Engineer: The target is a carboxypeptidase regulatory-like domain-containing protein from Chitinophagales. Its site spans strands and loops bearing aromatic and charged side chains. The binder is a nanobody, numbered sequentially along its chain.

Target: MKRNLIPFALIVFLFSSMSACENGPGEGGTSTIKGKIFIQNYNGSGNLVSEYYAPEERVYIIYGDADFYGNDTRTSYDGTYEFQYLRKGSYTVFAYSDCDTCASGTEAIKAMTEITDNHSTVELPDIILKR

Starting nanobody: EVQLVESGGGLVQAGESLRLSCAASGSISKWHIMGWYRQPPGKQREGVAAILSDGDTFYAESVKGRFAISKANAKNTVYLQMNSLRPEDTAVYYCKVDTRDDYYWGQGTQVTVSS

This is the structural model for those sequences.
Amino acid sequence: MKRNLIPFALIVFLFSSMSACENGPGEGGTSTIKGKIFIQNYNGSGNLVSEYYAPEERVYIIYGDADFYGNDTRTSYDGTYEFQYLRKGSYTVFAYSDCDTCASGTEAIKAMTEITDNHSTVELPDIILKR
Amino acid sequence: EVQLVESGGGLVQAGESLRLSCAASGSISKWHIMGWYRQPPGKQREGVAAILSDGDTFYAESVKGRFAISKANAKNTVYLQMNSLRPEDTAVYYCKVDTRDDYYWGQGTQVTVSS
Repeated sequence: MKRNLIPFALIVFLFSSMSACENGPGEGGTSTIKGKIFIQNYNGSGNLVSEYYAPEERVYIIYGDADFYGNDTRTSYDGTYEFQYLRKGSYTVFAYSDCDTCASGTEAIKAMTEITDNHSTVELPDIILKR
Repeated sequence: EVQLVESGGGLVQAGESLRLSCAASGSISKWHIMGWYRQPPGKQREGVAAILSDGDTFYAESVKGRFAISKANAKNTVYLQMNSLRPEDTAVYYCKVDTRDDYYWGQGTQVTVSS
């Protein structure tokens, strides 16, 4: 009996109500966040020696206030990254600069944005990483 | 090359605690994320806890308040303190380290929680 809810109406209805949490940020939508990773390389004297849009850089995304980070990807040949199939909501995209003073050797460079429309593409400003 | 080895798993009763350790062989410089994942019987691997290089921590909702991730910087070791264990926490637990170039996975350690 497809969609006969009378015997399971409360249970199915409660599960459907609990599934309403899929209306927040995350995968399962129709929108895209994209941007580019730009690398600036410095020598030991602090002088800029090269800069470029970097392929194969790892980029991470957090879905809103999610308890766990959502996904990661790598930039393409021209430095572009994309996170596709996103729902409306808030997002944080980040990638890592070198950090000589950090115990990990790196620091996160974060860009925050919001998707307000379905079927949209949000292009973030370049994320600039020091190397 | 980095090799990760988990330890501290075992069989425990519901409500008890375990502490998992993940020891890295070799030096891990310029890491991004260290974390713990688990694969329950017959299910896909899922995230449990993570610590970012800036110190921020993340926890799956099902473990929040019961589990704590930490890192001993001098020892290249990541820990997962698991308190108030439940039968649904039964899984193989894997540690993972994300760096610029690679992901490194451990071989896994079994945790079994009986009711």

Analyst: Every structure and outcome here is a model's prediction, with no binding measurements behind it.

Engineer: What does F58L do in the binder's CDR2?

Analyst: Predicted affinity is lower. Phenylalanine rests against target I62, D67 and F68, while leucine trades I62 for Y69. Binder H32 also loses its hydrogen bond to target Y60, and binder D98 gains one. A flat ring may fit this patch better than a branched chain.

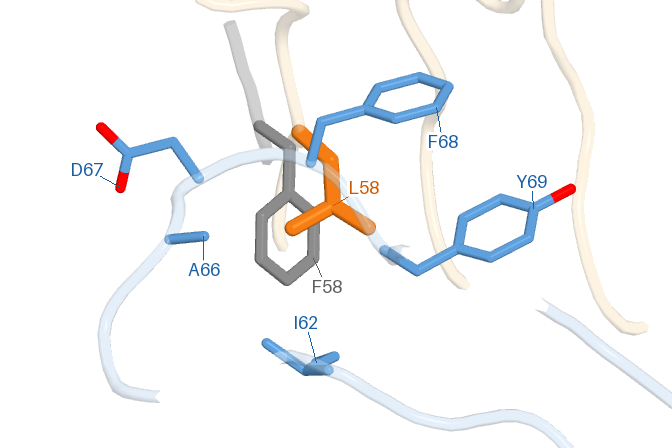
F58L beside target I62, D67, F68 and Y69, with the old side chain gray, the new one orange and target residues blue. In every panel, a dashed line is a polar contact in that particular model; the text follows the consensus of the predictions, so the two can differ.

Engineer: And W31F, in CDR1?

Analyst: It is expected to hurt. Tryptophan lies against target S104, with backbone hydrogen bonds to S104 and T106. The variant cannot be placed reliably, so the cause is unclear.

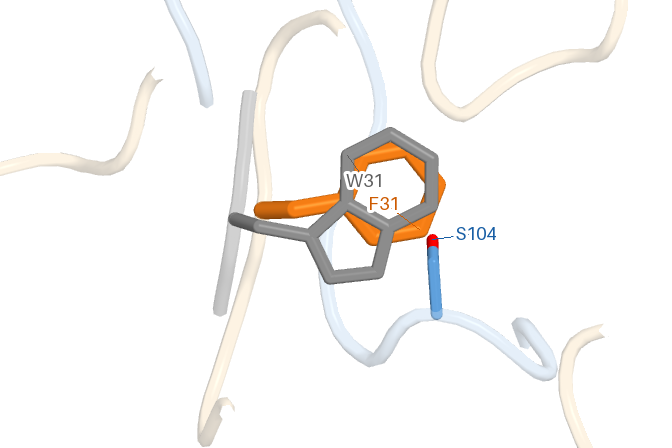
W31F beside target S104.

Engineer: What about Y59S, in CDR2?

Analyst: It underperforms in silico. Serine keeps the backbone hydrogen bond with target D67, and binder Y103 gains a hydrogen bond to target R58. The contacts don't explain the decline.

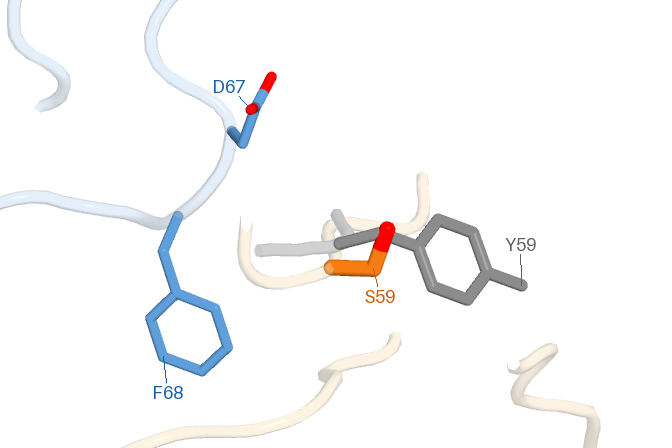
Y59S with target D67 and F68.

Engineer: How does R100L fare in CDR3?

Analyst: Computed binding goes down sharply. Arginine sits near the like-charged target R131 and makes a backbone hydrogen bond to target R74. Removing the charge might seem useful, but there is no trustworthy geometry to show what leucine does instead.

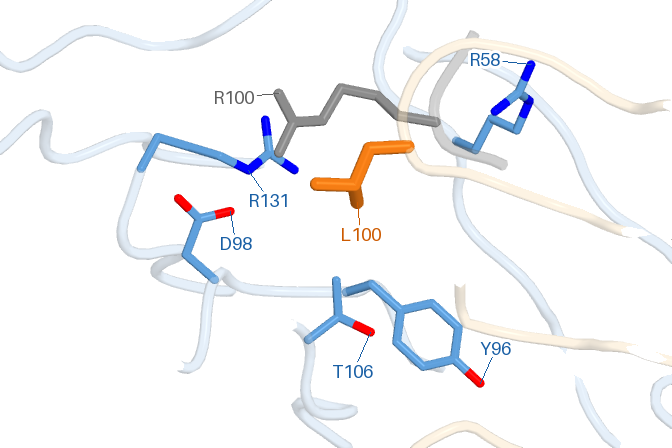
R100L with target R58, Y96 and R131.

Engineer: And A50L, in CDR2?

Analyst: The design is far less likely to bind, by the model. Alanine's methyl group meets target F68. Leucine may be too bulky there, though the variant's placement is uncertain.

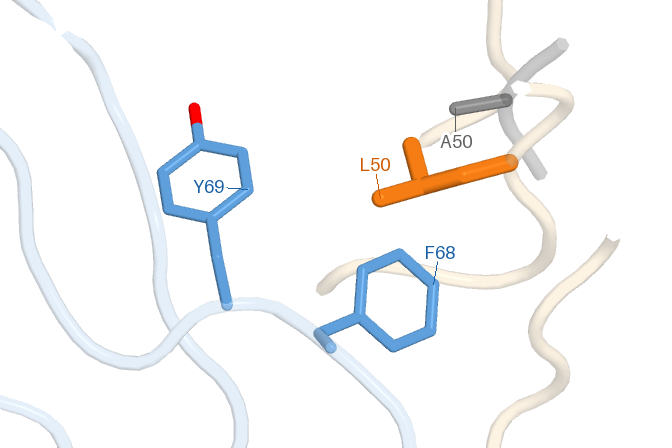
A50L beside target F68 and Y69.

Engineer: What happens with W31F+T99I+R100G, across CDR1 and CDR3?

Analyst: Predicted affinity is lower. The original residues make backbone hydrogen bonds to target S104, T106, R58 and R74, and the new arrangement is unresolved. W31F underperforms alone, but this step doesn't separate the other substitutions' effects.

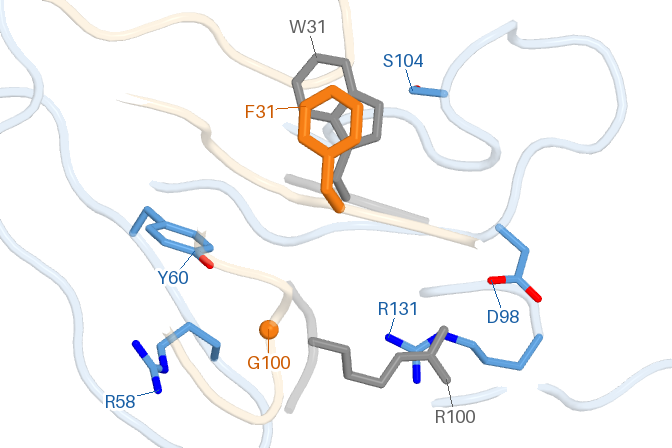
W31F+R100G with target R58, S104 and R131.

Engineer: What does L52D do in CDR2?

Analyst: Computed binding goes up, making this the best design so far. Leucine touches target F94, whereas aspartate lies against target Y96 and hydrogen-bonds to it. A carboxylate is a good partner for a tyrosine hydroxyl, which may explain the gain. Binder I33 also reaches target Y96, and binder D54 reaches target E107 and A108, while binder K30 and W31 give up some contacts.

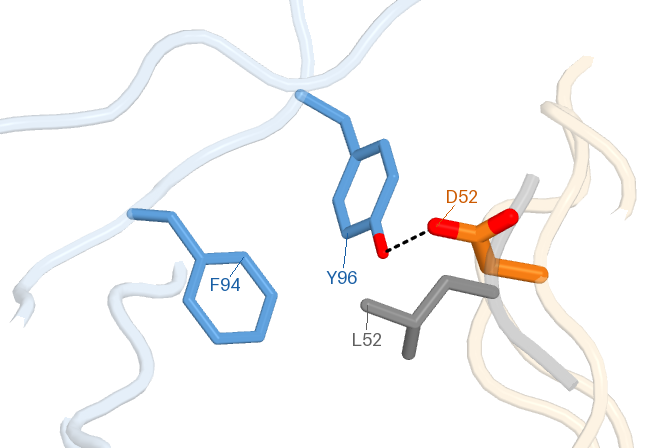
L52D beside target F94 and Y96.

Engineer: With L52D carried forward, what about D101S in CDR3?

Analyst: It outperforms in silico and is kept. Aspartate only grazes target R58 and R74, while serine makes a backbone hydrogen bond to R74. Binder R100 gains a salt bridge with target E57, and binder D54 shifts to target S104. A small neutral residue may let the loop settle better, even beside arginines.

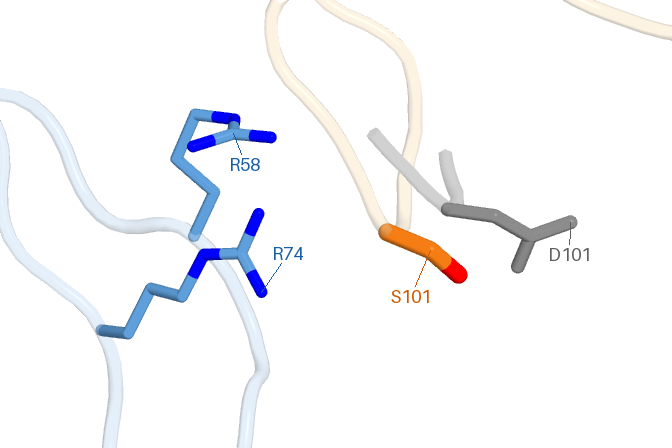
D101S with target R58 and R74.

Engineer: On that background, how does H32Q+D54Q+D98W do, with a substitution in each CDR?

Analyst: Predicted affinity is much lower. Q32 keeps histidine's contact with target Y96 and adds Y60. Q54 exchanges a hydrogen bond to target S104 for contacts with T106, E107 and A108. Binder D98 hydrogen-bonds to target Y60, whereas tryptophan presses against target R58, Y60 and Y69 and bonds to Y69 and D72. Meanwhile, binder Y37 loses target F68. The added contacts may come at the expense of the existing fit, but no single substitution can be blamed from this step.

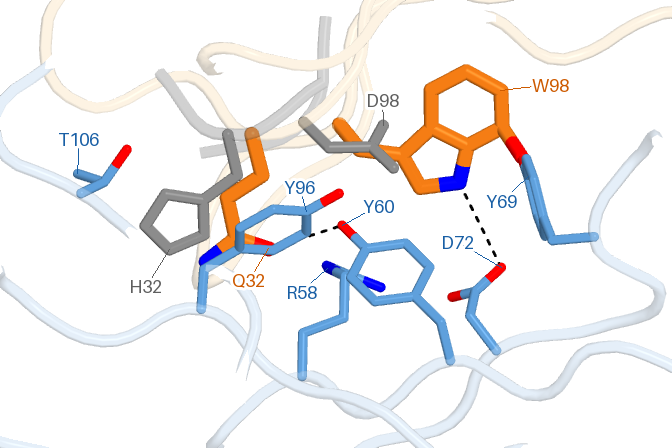
H32Q+D98W among target R58, Y60, Y69, D72 and Y96.

Engineer: And S53N+R100S+Y103E, across CDR2 and CDR3?

Analyst: The combination is expected to help, and it joins the best design so far. Position 53 swaps a hydrogen bond to target T106 for contact with S104. Position 100 gives up its salt bridge with target E57, but escapes the positive R131 and pairs its backbone with that of R58. At 103, tyrosine's packing against target R58 becomes a salt bridge, albeit near the negative target D72. Better charge matching is plausible, though the credit belongs to the set.

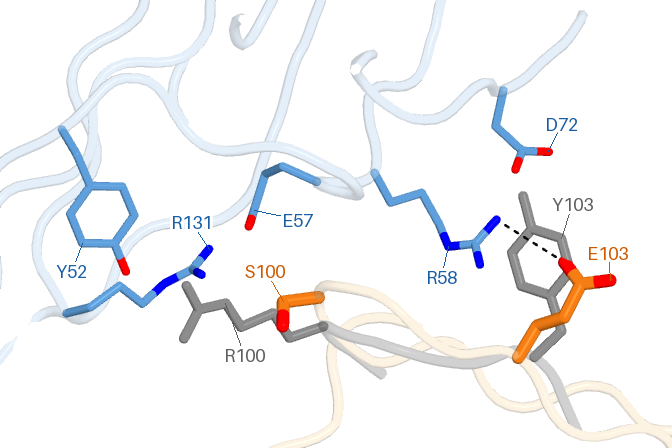
R100S+Y103E with target E57, R58, D72 and R131.

Engineer: What does the binder's D98W do alone on this new background?

Analyst: Computed binding drops steeply. Tryptophan again lies against target R58, Y60 and Y69, bonding to Y69, but aspartate's hydrogen bond to Y60 is gone. Binder K96 loses its salt bridge with target D72, and binder Y37 again loses target F68. That repeated loss suggests the large ring disturbs neighboring contacts.

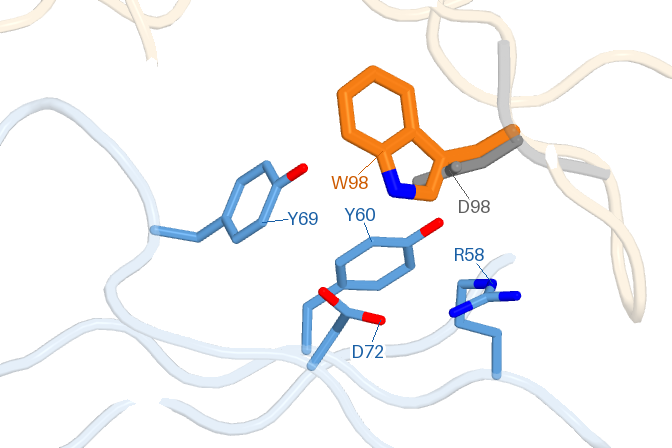
D98W among target R58, Y60, Y69 and D72.

Engineer: How does F58L fare in the current design?

Analyst: It underperforms in silico by a wide margin. Phenylalanine now touches target F68, Y69 and F94. Leucine trades F94 for D67, and binder I33 loses target Y69. Both backgrounds point to a preference for the ring in this aromatic cluster.

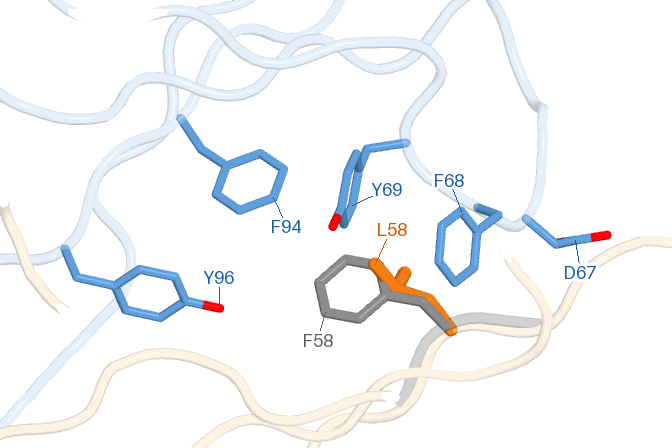
F58L with target D67, F68, Y69 and F94.

Engineer: What about I33G, in CDR1?

Analyst: By the model, the design is much less likely to bind. Isoleucine nestles against target Y60, Y69 and Y96. No dependable structure emerges for glycine, but removing the side chain presumably leaves those tyrosines without their hydrophobic partner.

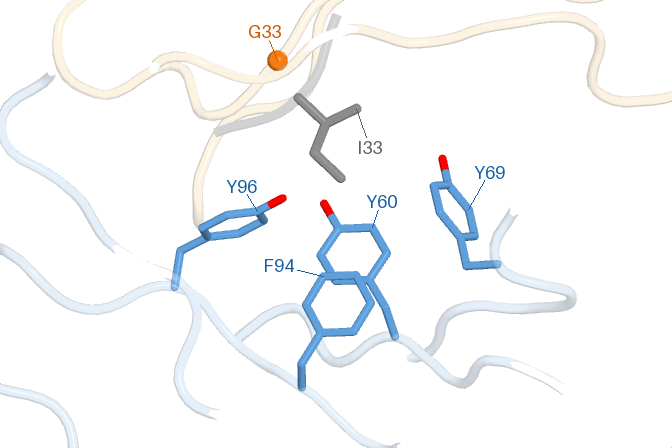
I33G with target Y60, Y69 and Y96.

Engineer: And I33F+D98P+S100P, in CDR1 and CDR3?

Analyst: This is expected to hurt badly. It replaces the isoleucine among the target's tyrosines, the aspartate bonded to target Y60 and the serine paired with target R58's backbone. Phenylalanine might crowd the site, and proline restricts the backbone and lacks an amide hydrogen. With the complex uncertain and the substitutions combined, these remain possibilities.

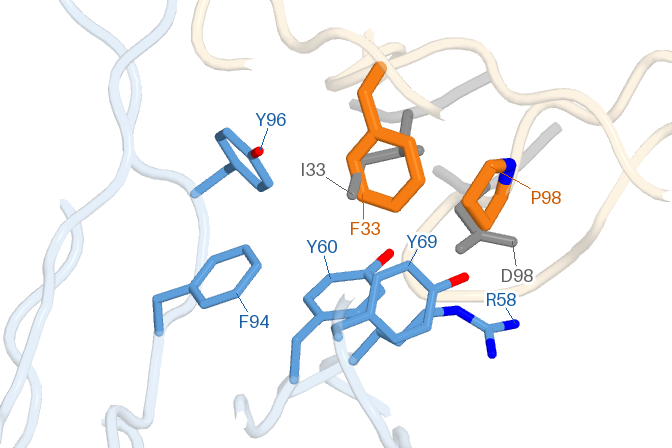
I33F+D98P with target R58, Y60, Y69 and Y96.

Engineer: What comes of F58G+Y59K+T99V, in CDR2 and CDR3?

Analyst: Predicted affinity is far lower. F58's aromatic packing and Y59's backbone bonds give way to glancing contact with target D67 and F68. T99 only brushes target R58, and valine finds no stable partner. Binder Y37 loses target F68 and binder K96 loses target D72, although binder D98 gains a salt bridge with target R58. Weaker CDR2 anchoring would fit the earlier steps at 58 and 59, but isn't isolated here.

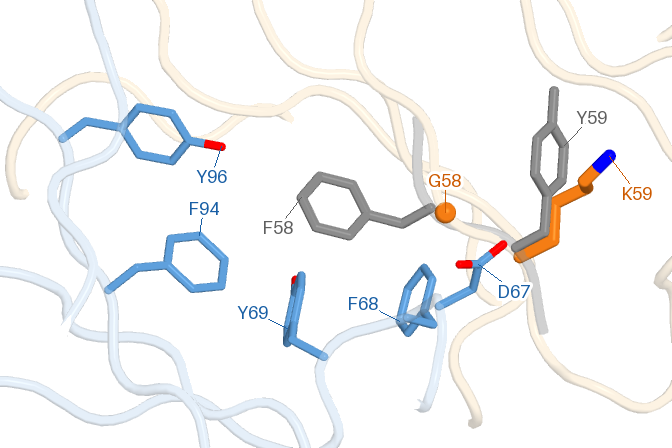
F58G+Y59K with target D67, F68, Y69 and F94.

Engineer: Which design is best overall?

Analyst: The one carrying L52D+S53N+R100S+D101S+Y103E. It far outperforms the start in silico, and its interface is confidently predicted.

Final nanobody: EVQLVESGGGLVQAGESLRLSCAASGSISKWHIMGWYRQPPGKQREGVAAIDNDGDTFYAESVKGRFAISKANAKNTVYLQMNSLRPEDTAVYYCKVDTSSDEYWGQGTQVTVSS

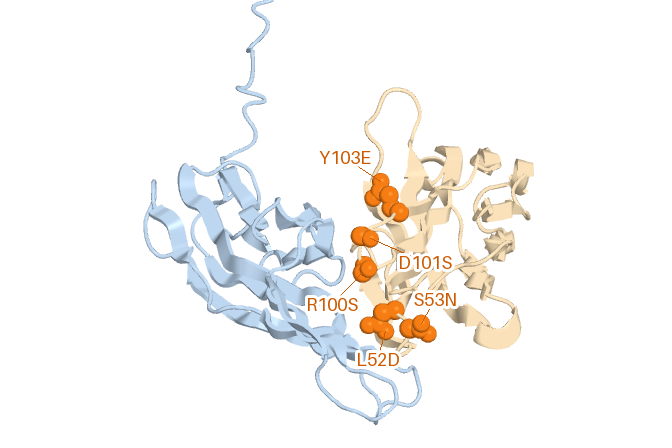
The final complex, with the target pale blue, the binder pale orange and side chains that differ from the start as orange spheres.

Engineer: So what does this target want from a binder?

Analyst: The predictions favor a closely fitted hydrophobic center: binder I33 against the target's tyrosines, aromatic F58 against target F68, Y69 and F94, and Y37 and a small A50 beside target F68. Around it, they favor aspartates at binder 52 and 98, hydrogen-bonding to target Y96 and Y60 respectively, with binder Y59 retained along target D67 and F68.

In CDR3, they favor small polar residues at 100 and 101, making backbone bonds to target R58 and R74, and an acid at 103 facing R58, though the support for 100 and 103 comes only jointly with S53N. They argue against bulk at binder 50 or 98, leucine at 100, and smaller side chains at 31, 33, 58 or 59.